Researcher: The binder covers a patch on an XRE family transcriptional regulator from Bacillales, where two phenylalanines and several aliphatic side chains lie between charged residues.

The target sequence is: MENIVKYLRKSRDVDLTQEELATAIGVSRHTIISIENGGNTTGEVMLKIANFFNKDPREIFFIESVAQKEQAGANSS

The starting minibinder, 86 residues long, is: SLLDGLSPGERERAERELARERKELVRNVKTVIEFRIERILRIARENGKSTEEAKRAREVLLEKAENPKNLMAVFRQLKSMLRAVQ

How do they meet?

Modeller: Binder helix 1 crosses target E20, T23, A24, N51 and F52. Helix 3 covers target F52, F53 and the loop from R12 to L16. All structures and binding effects here are computed from modelled interfaces, not measured. Each variant is made from the baseline, the best design so far, and compared with it.

Researcher: Take M72S/K79L, on helix 3. M72 rests against target V14, F52 and F53, while K79 touches target R12 and D15 and hydrogen-bonds to the R12 backbone.

Modeller: Computed binding goes down sharply, and no reliable bound arrangement emerges. Serine probably leaves a hydrophobic patch uncovered, though either swap could contribute.

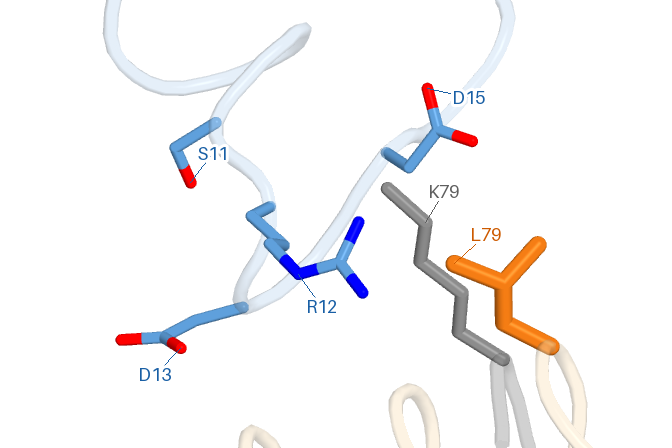
K79L is shown near target S11, R12, D13 and D15, with the old side chain gray, the new one orange and target residues blue. Here and below, any dashes link polar atoms that lie close in one sampled model; the discussion ignores those that don't recur across predictions.

Researcher: What about K79Q alone, replacing that same lysine beside the target loop?

Modeller: Computed binding goes up, and K79Q enters the baseline. Glutamine lies against target D13 and gives up the backbone hydrogen bond. A neutral polar residue may be easier to seat near the positive target R12.

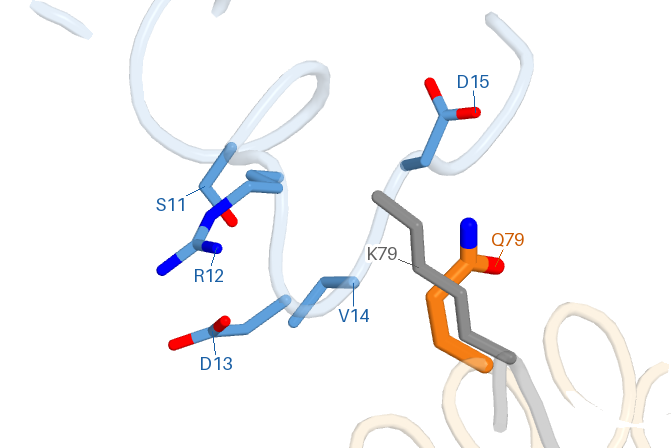
K79Q appears beside target S11, R12, D13, V14 and D15.

Researcher: And V29L/R76K? V29, on helix 1, contacts target A24 and F52, and R76, on helix 3, contacts target D13.

Modeller: Computed binding goes down a long way, leaving the binder's placement uncertain. Leucine may crowd the site, or lysine may fit the aspartate less well than arginine does.

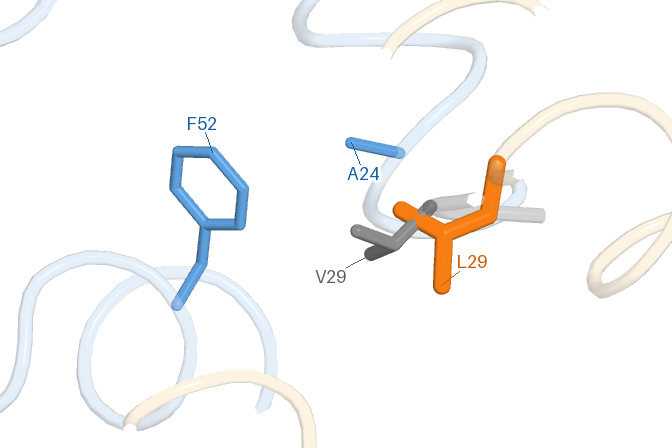
V29L is drawn with target A24 and F52.

Researcher: In helix 3, P68 grazes target N51, and F75 sits against target L16 and F52. What does P68V/F75L do?

Modeller: It sends computed binding down. V68 has no stable contact, while L75 keeps both partners and adds target V14. Binder T31 reaches target T23, but binder L71 loses target F52. The aromatic ring may fill this space better, although removing proline could also matter.

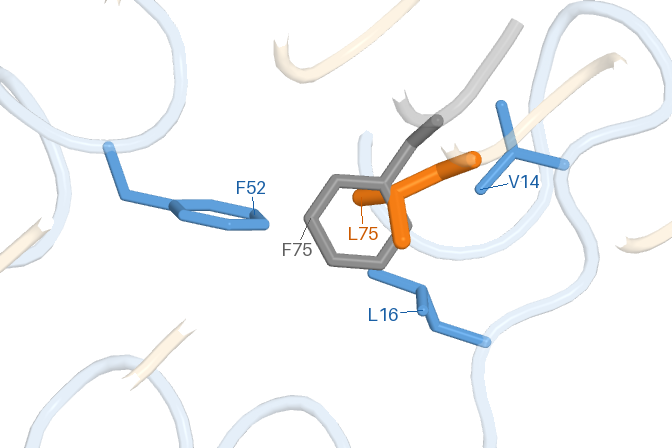
F75L is shown among target V14, L16 and F52.

Researcher: How does V32W/R83E fare? V32 fits against target E20, T23 and A24. R83, late in helix 3, hydrogen-bonds to the backbone of target R12, close to its like charge.

Modeller: Computed binding goes down steeply, with no dependable model of the complex. Tryptophan is plausibly too bulky for valine's place, but the charge reversal accompanies it.

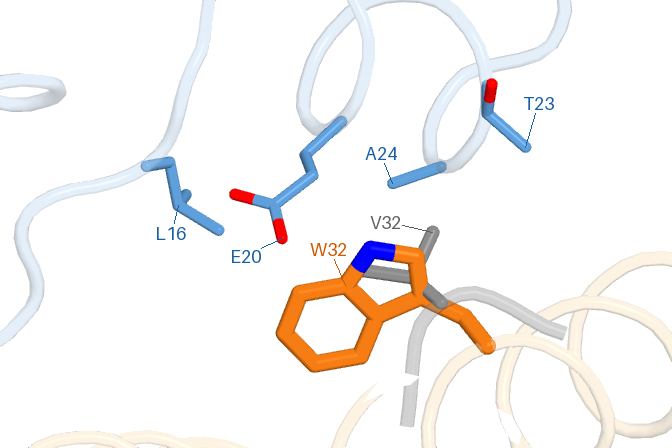
V32W is overlaid on the earlier design's pose, near target L16, E20, T23 and A24.

Researcher: What about M72A? In this baseline, the methionine lies across target F52 and F53.

Modeller: That single swap takes computed binding far down, and the binder finds no clear position. Alanine likely cannot reach the rings that methionine's long, flexible side chain covers.

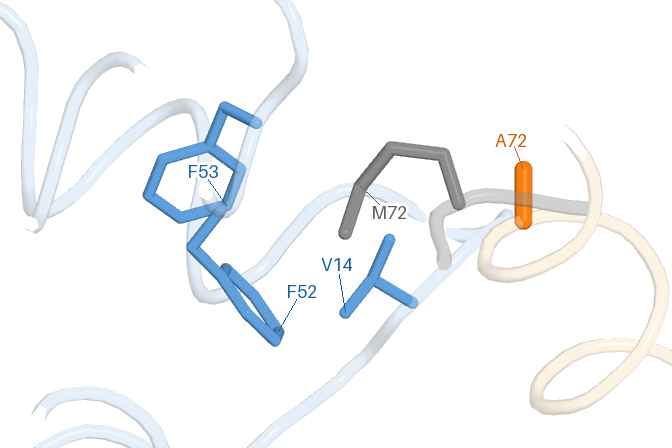
M72A faces target V14, F52 and F53.

Researcher: And N28V/R76K? N28, on helix 1, touches target A24, and R76 leans on target D13.

Modeller: Computed binding goes down heavily, without a trustworthy arrangement to inspect. Both variants containing R76K fare badly, which casts suspicion on it, but neither isolates it.

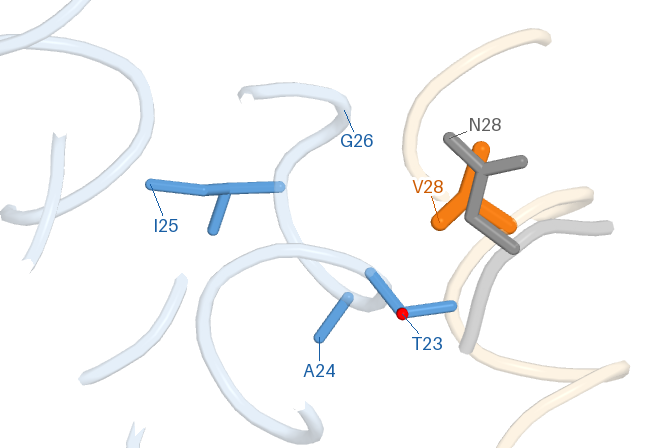
N28V is drawn beside target T23, A24, I25 and G26.

Researcher: Binder R36 forms a salt bridge with target E20 and hydrogen-bonds to the target backbone at V14 and D15. F75 covers target L16 and F52. What happens with R36K/F75Y?

Modeller: Computed binding goes down sharply, and the complex is poorly defined. Lysine cannot reproduce arginine's spread of hydrogen bonds, and tyrosine brings a hydroxyl to a nonpolar site. Either could be responsible.

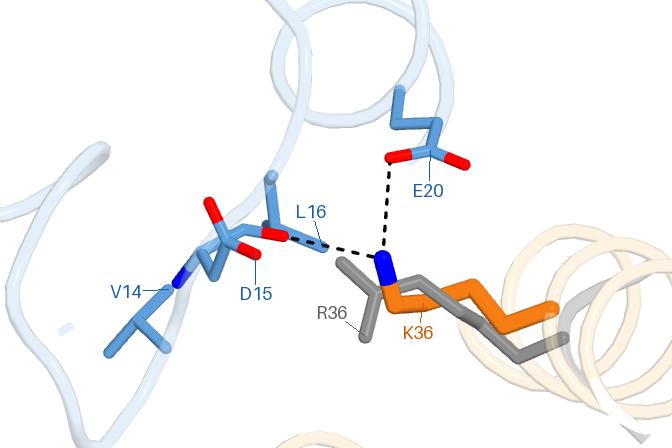
R36K appears with target V14, D15, L16 and E20.

Researcher: Does R83M matter, given the arginine's hydrogen bond to the backbone of target R12?

Modeller: Computed binding holds about level, so R83 stays. Methionine makes no lasting contact. Losing the hydrogen bond may offset relieving the repulsion between the arginines.

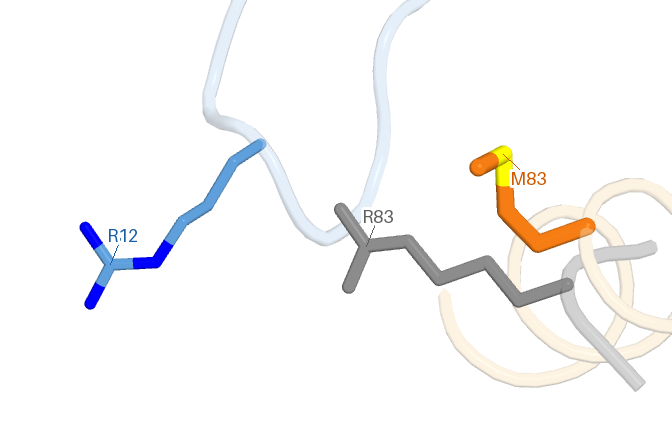
R83M is shown near target R12.

Researcher: What about N28E, at the contact with target A24?

Modeller: Computed binding goes down greatly, and no convincing placement remains. A negative charge may be costly against the alanine and nearby backbone carbonyls.

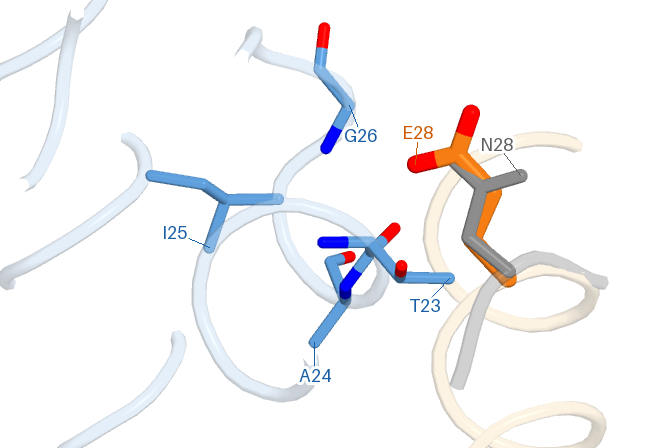
N28E is overlaid on the earlier design's pose, beside target T23, A24, I25 and G26.

Researcher: Earlier in helix 1, E21 sits near another negative residue, target E44. What does E21I do?

Modeller: Computed binding goes up substantially, and E21I joins K79Q in the baseline. Isoleucine nestles against target E44 and K48. Binder R20 gains a salt bridge to target E44, and binder E24 gains one to target K48, though it also approaches E44. Replacing repulsion with packing probably lets this stretch settle onto the target.

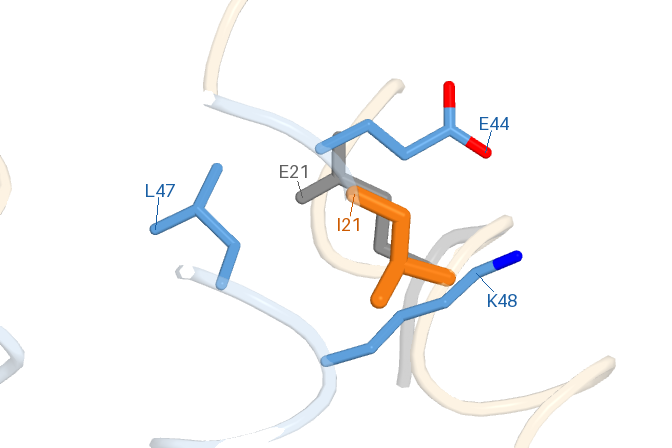
E21I is shown with target E44, L47 and K48, the old binder overlaid on the new pose.

Researcher: And L2S/D4E, in the binder's opening loop? L2 just brushes target L47, and D4 has no regular partner.

Modeller: Computed binding is essentially unchanged, and neither swap is kept. Neither new residue holds a contact, suggesting that these positions contribute little.

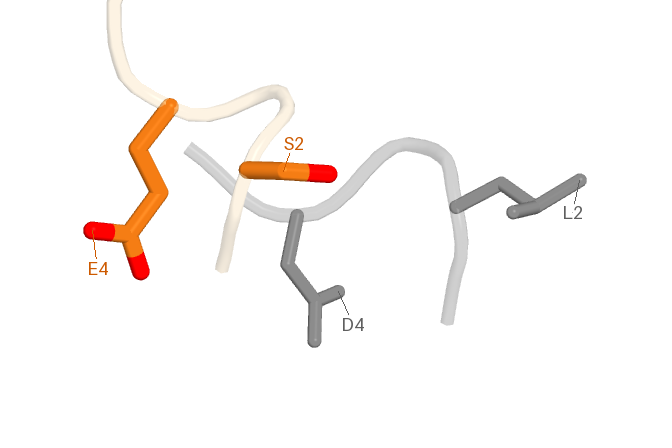
L2S/D4E is shown with the old binder overlaid on the new pose and no target residue close enough to draw.

Researcher: Binder L25 rests on target N51 and F52. How does L25F compare?

Modeller: Computed binding goes far down. Phenylalanine keeps those partners, but binder R20 loses its salt bridge and binder I21 leaves target E44 and K48. The ring may wedge that part of helix 1 away.

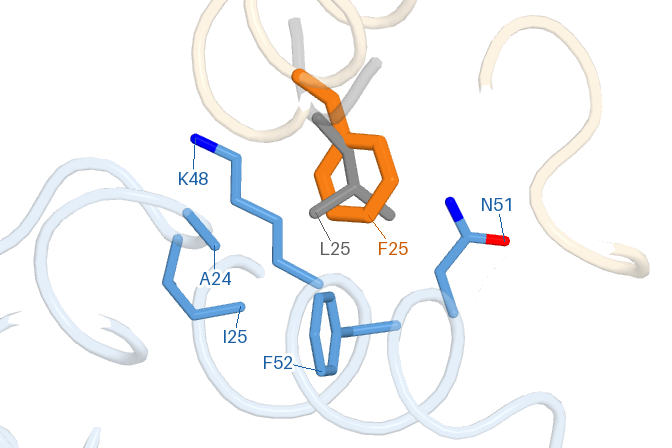
L25F sits among target A24, I25, K48, N51 and F52.

Researcher: What does N28Y do where asparagine meets target A24?

Modeller: Computed binding goes down. Yet tyrosine touches target A24, I25 and G26, and binder L25 gains target I25. These contacts do not explain the drop.

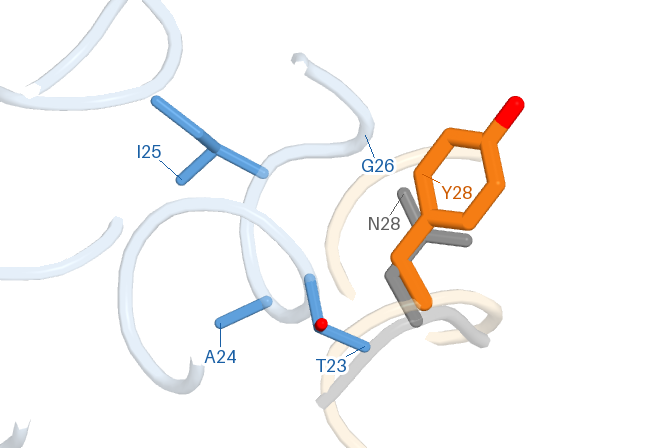
N28Y appears alongside target T23, A24, I25 and G26.

Researcher: And K69A, on helix 3, where lysine only skims target N54?

Modeller: Computed binding hardly moves, so the baseline stands. Alanine skims the same residue, so lysine's length and charge seem dispensable.

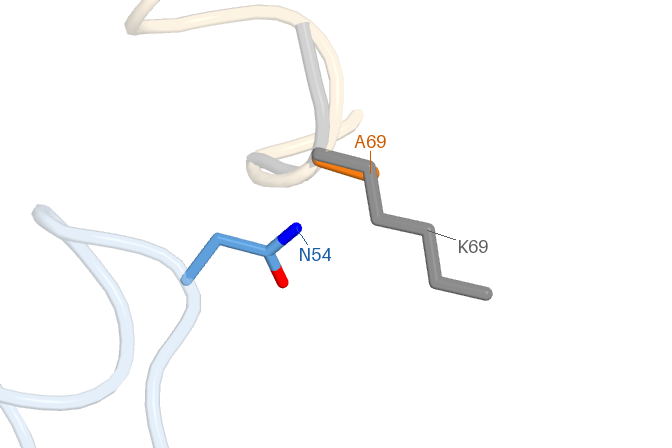
K69A is drawn with target N54.

Researcher: Next door, P68 lightly touches target N51 and N54. What about P68L?

Modeller: Computed binding stays about the same, and proline remains. Leucine grazes target N51, while binder L25 trades target F52 for K48. Position 68 is probably too peripheral for extra bulk to help.

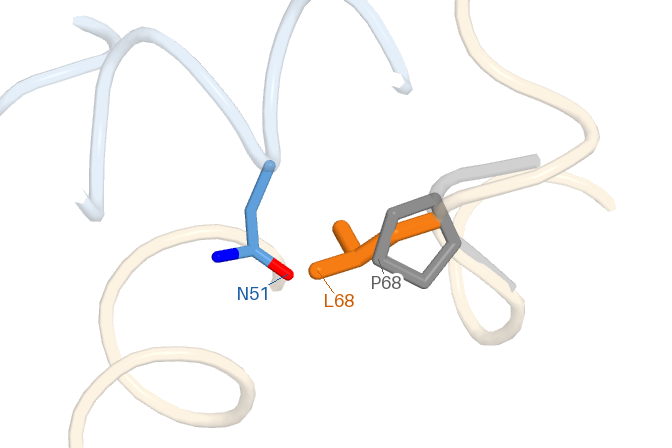
P68L is shown beside target N51.

Researcher: How about R22L/L71I? R22, on helix 1, scarcely reaches target N51, and L71, on helix 3, contacts target F52.

Modeller: Computed binding goes up, and both swaps enter the baseline. L22 settles against target N51 and I71 keeps target F52, although binder V29 loses target A24. Closer packing at 22 or a better shape at 71 could explain the gain.

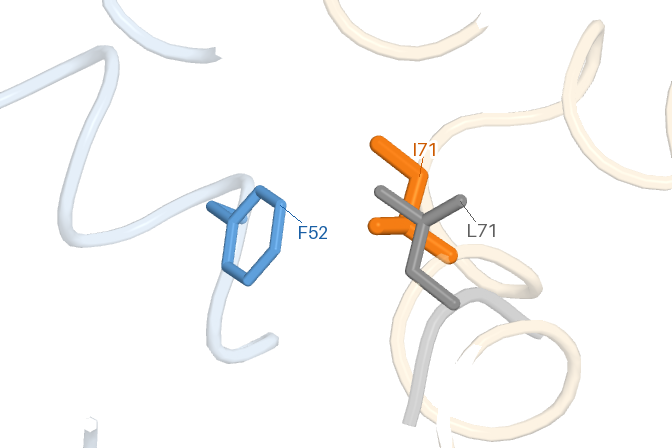
L71I is drawn against target F52.

Researcher: And R20K/L25K? R20 has its salt bridge to target E44, and L25 lies against target K48, N51 and F52.

Modeller: Computed binding goes down markedly. K20 holds no contact, and K25 only brushes target A24 and N51. Binder I21 loses its packing, and binder E17 is no longer near target E44. As with L25F, a poor fit at 25 may displace this stretch, here by putting charge against a hydrophobic patch, though R20K may contribute.

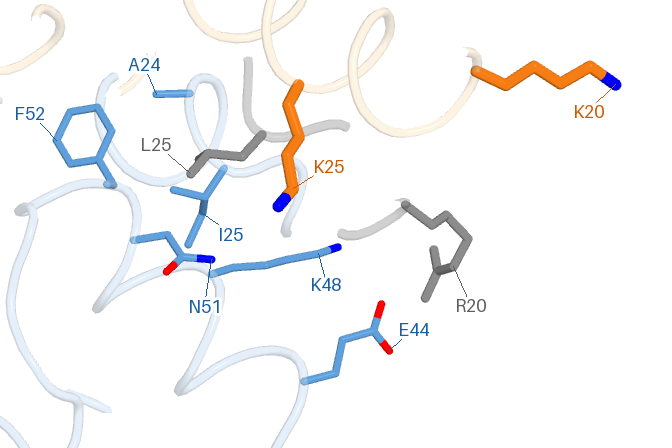
R20K/L25K appears with target A24, I25, E44, K48, N51 and F52.

Researcher: Which design comes out best overall?

Modeller: The one carrying E21I/R22L/L71I/K79Q, with computed binding far above the start. Its sequence is: SLLDGLSPGERERAERELARILKELVRNVKTVIEFRIERILRIARENGKSTEEAKRAREVLLEKAENPKNIMAVFRQLQSMLRAVQ

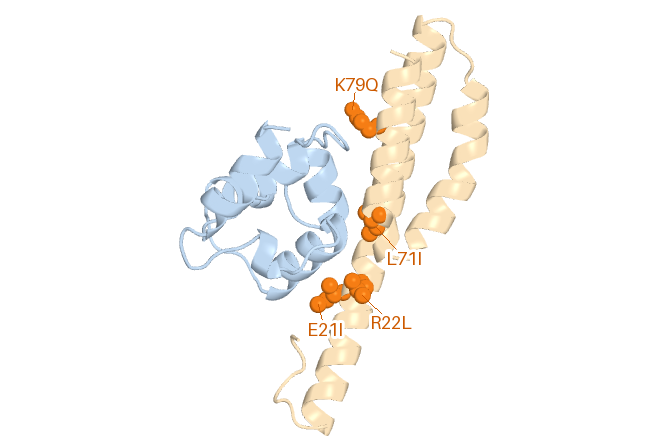
The whole final complex shows the target in pale blue, the binder in pale orange and side chains that differ from the start as orange spheres.

Researcher: What does this target want from a binder?

Modeller: The predictions favor closely fitted hydrophobic side chains around target F52, supplied by binder L25, V29, I71, M72 and F75, with methionine's reach especially important. Against target A24, they favor compact residues such as binder N28 and V32.

Around that core, they favor a nonpolar residue at binder position 21, a neutral polar one at 79 and possibly leucine at 22. Binder arginines 20, 36 and 76 pair with target E44, E20 and D13, respectively, although no variant isolates their roles. Binder positions 2, 4, 68, 69 and 83 appear more tolerant.

They argue against shortening 72 to alanine, an acid at 21 or 28, and an aromatic ring at 25 or 28. Paired swaps also suggest caution with bulk at 32 and charge at 25. Touching more of the target does not by itself raise computed binding.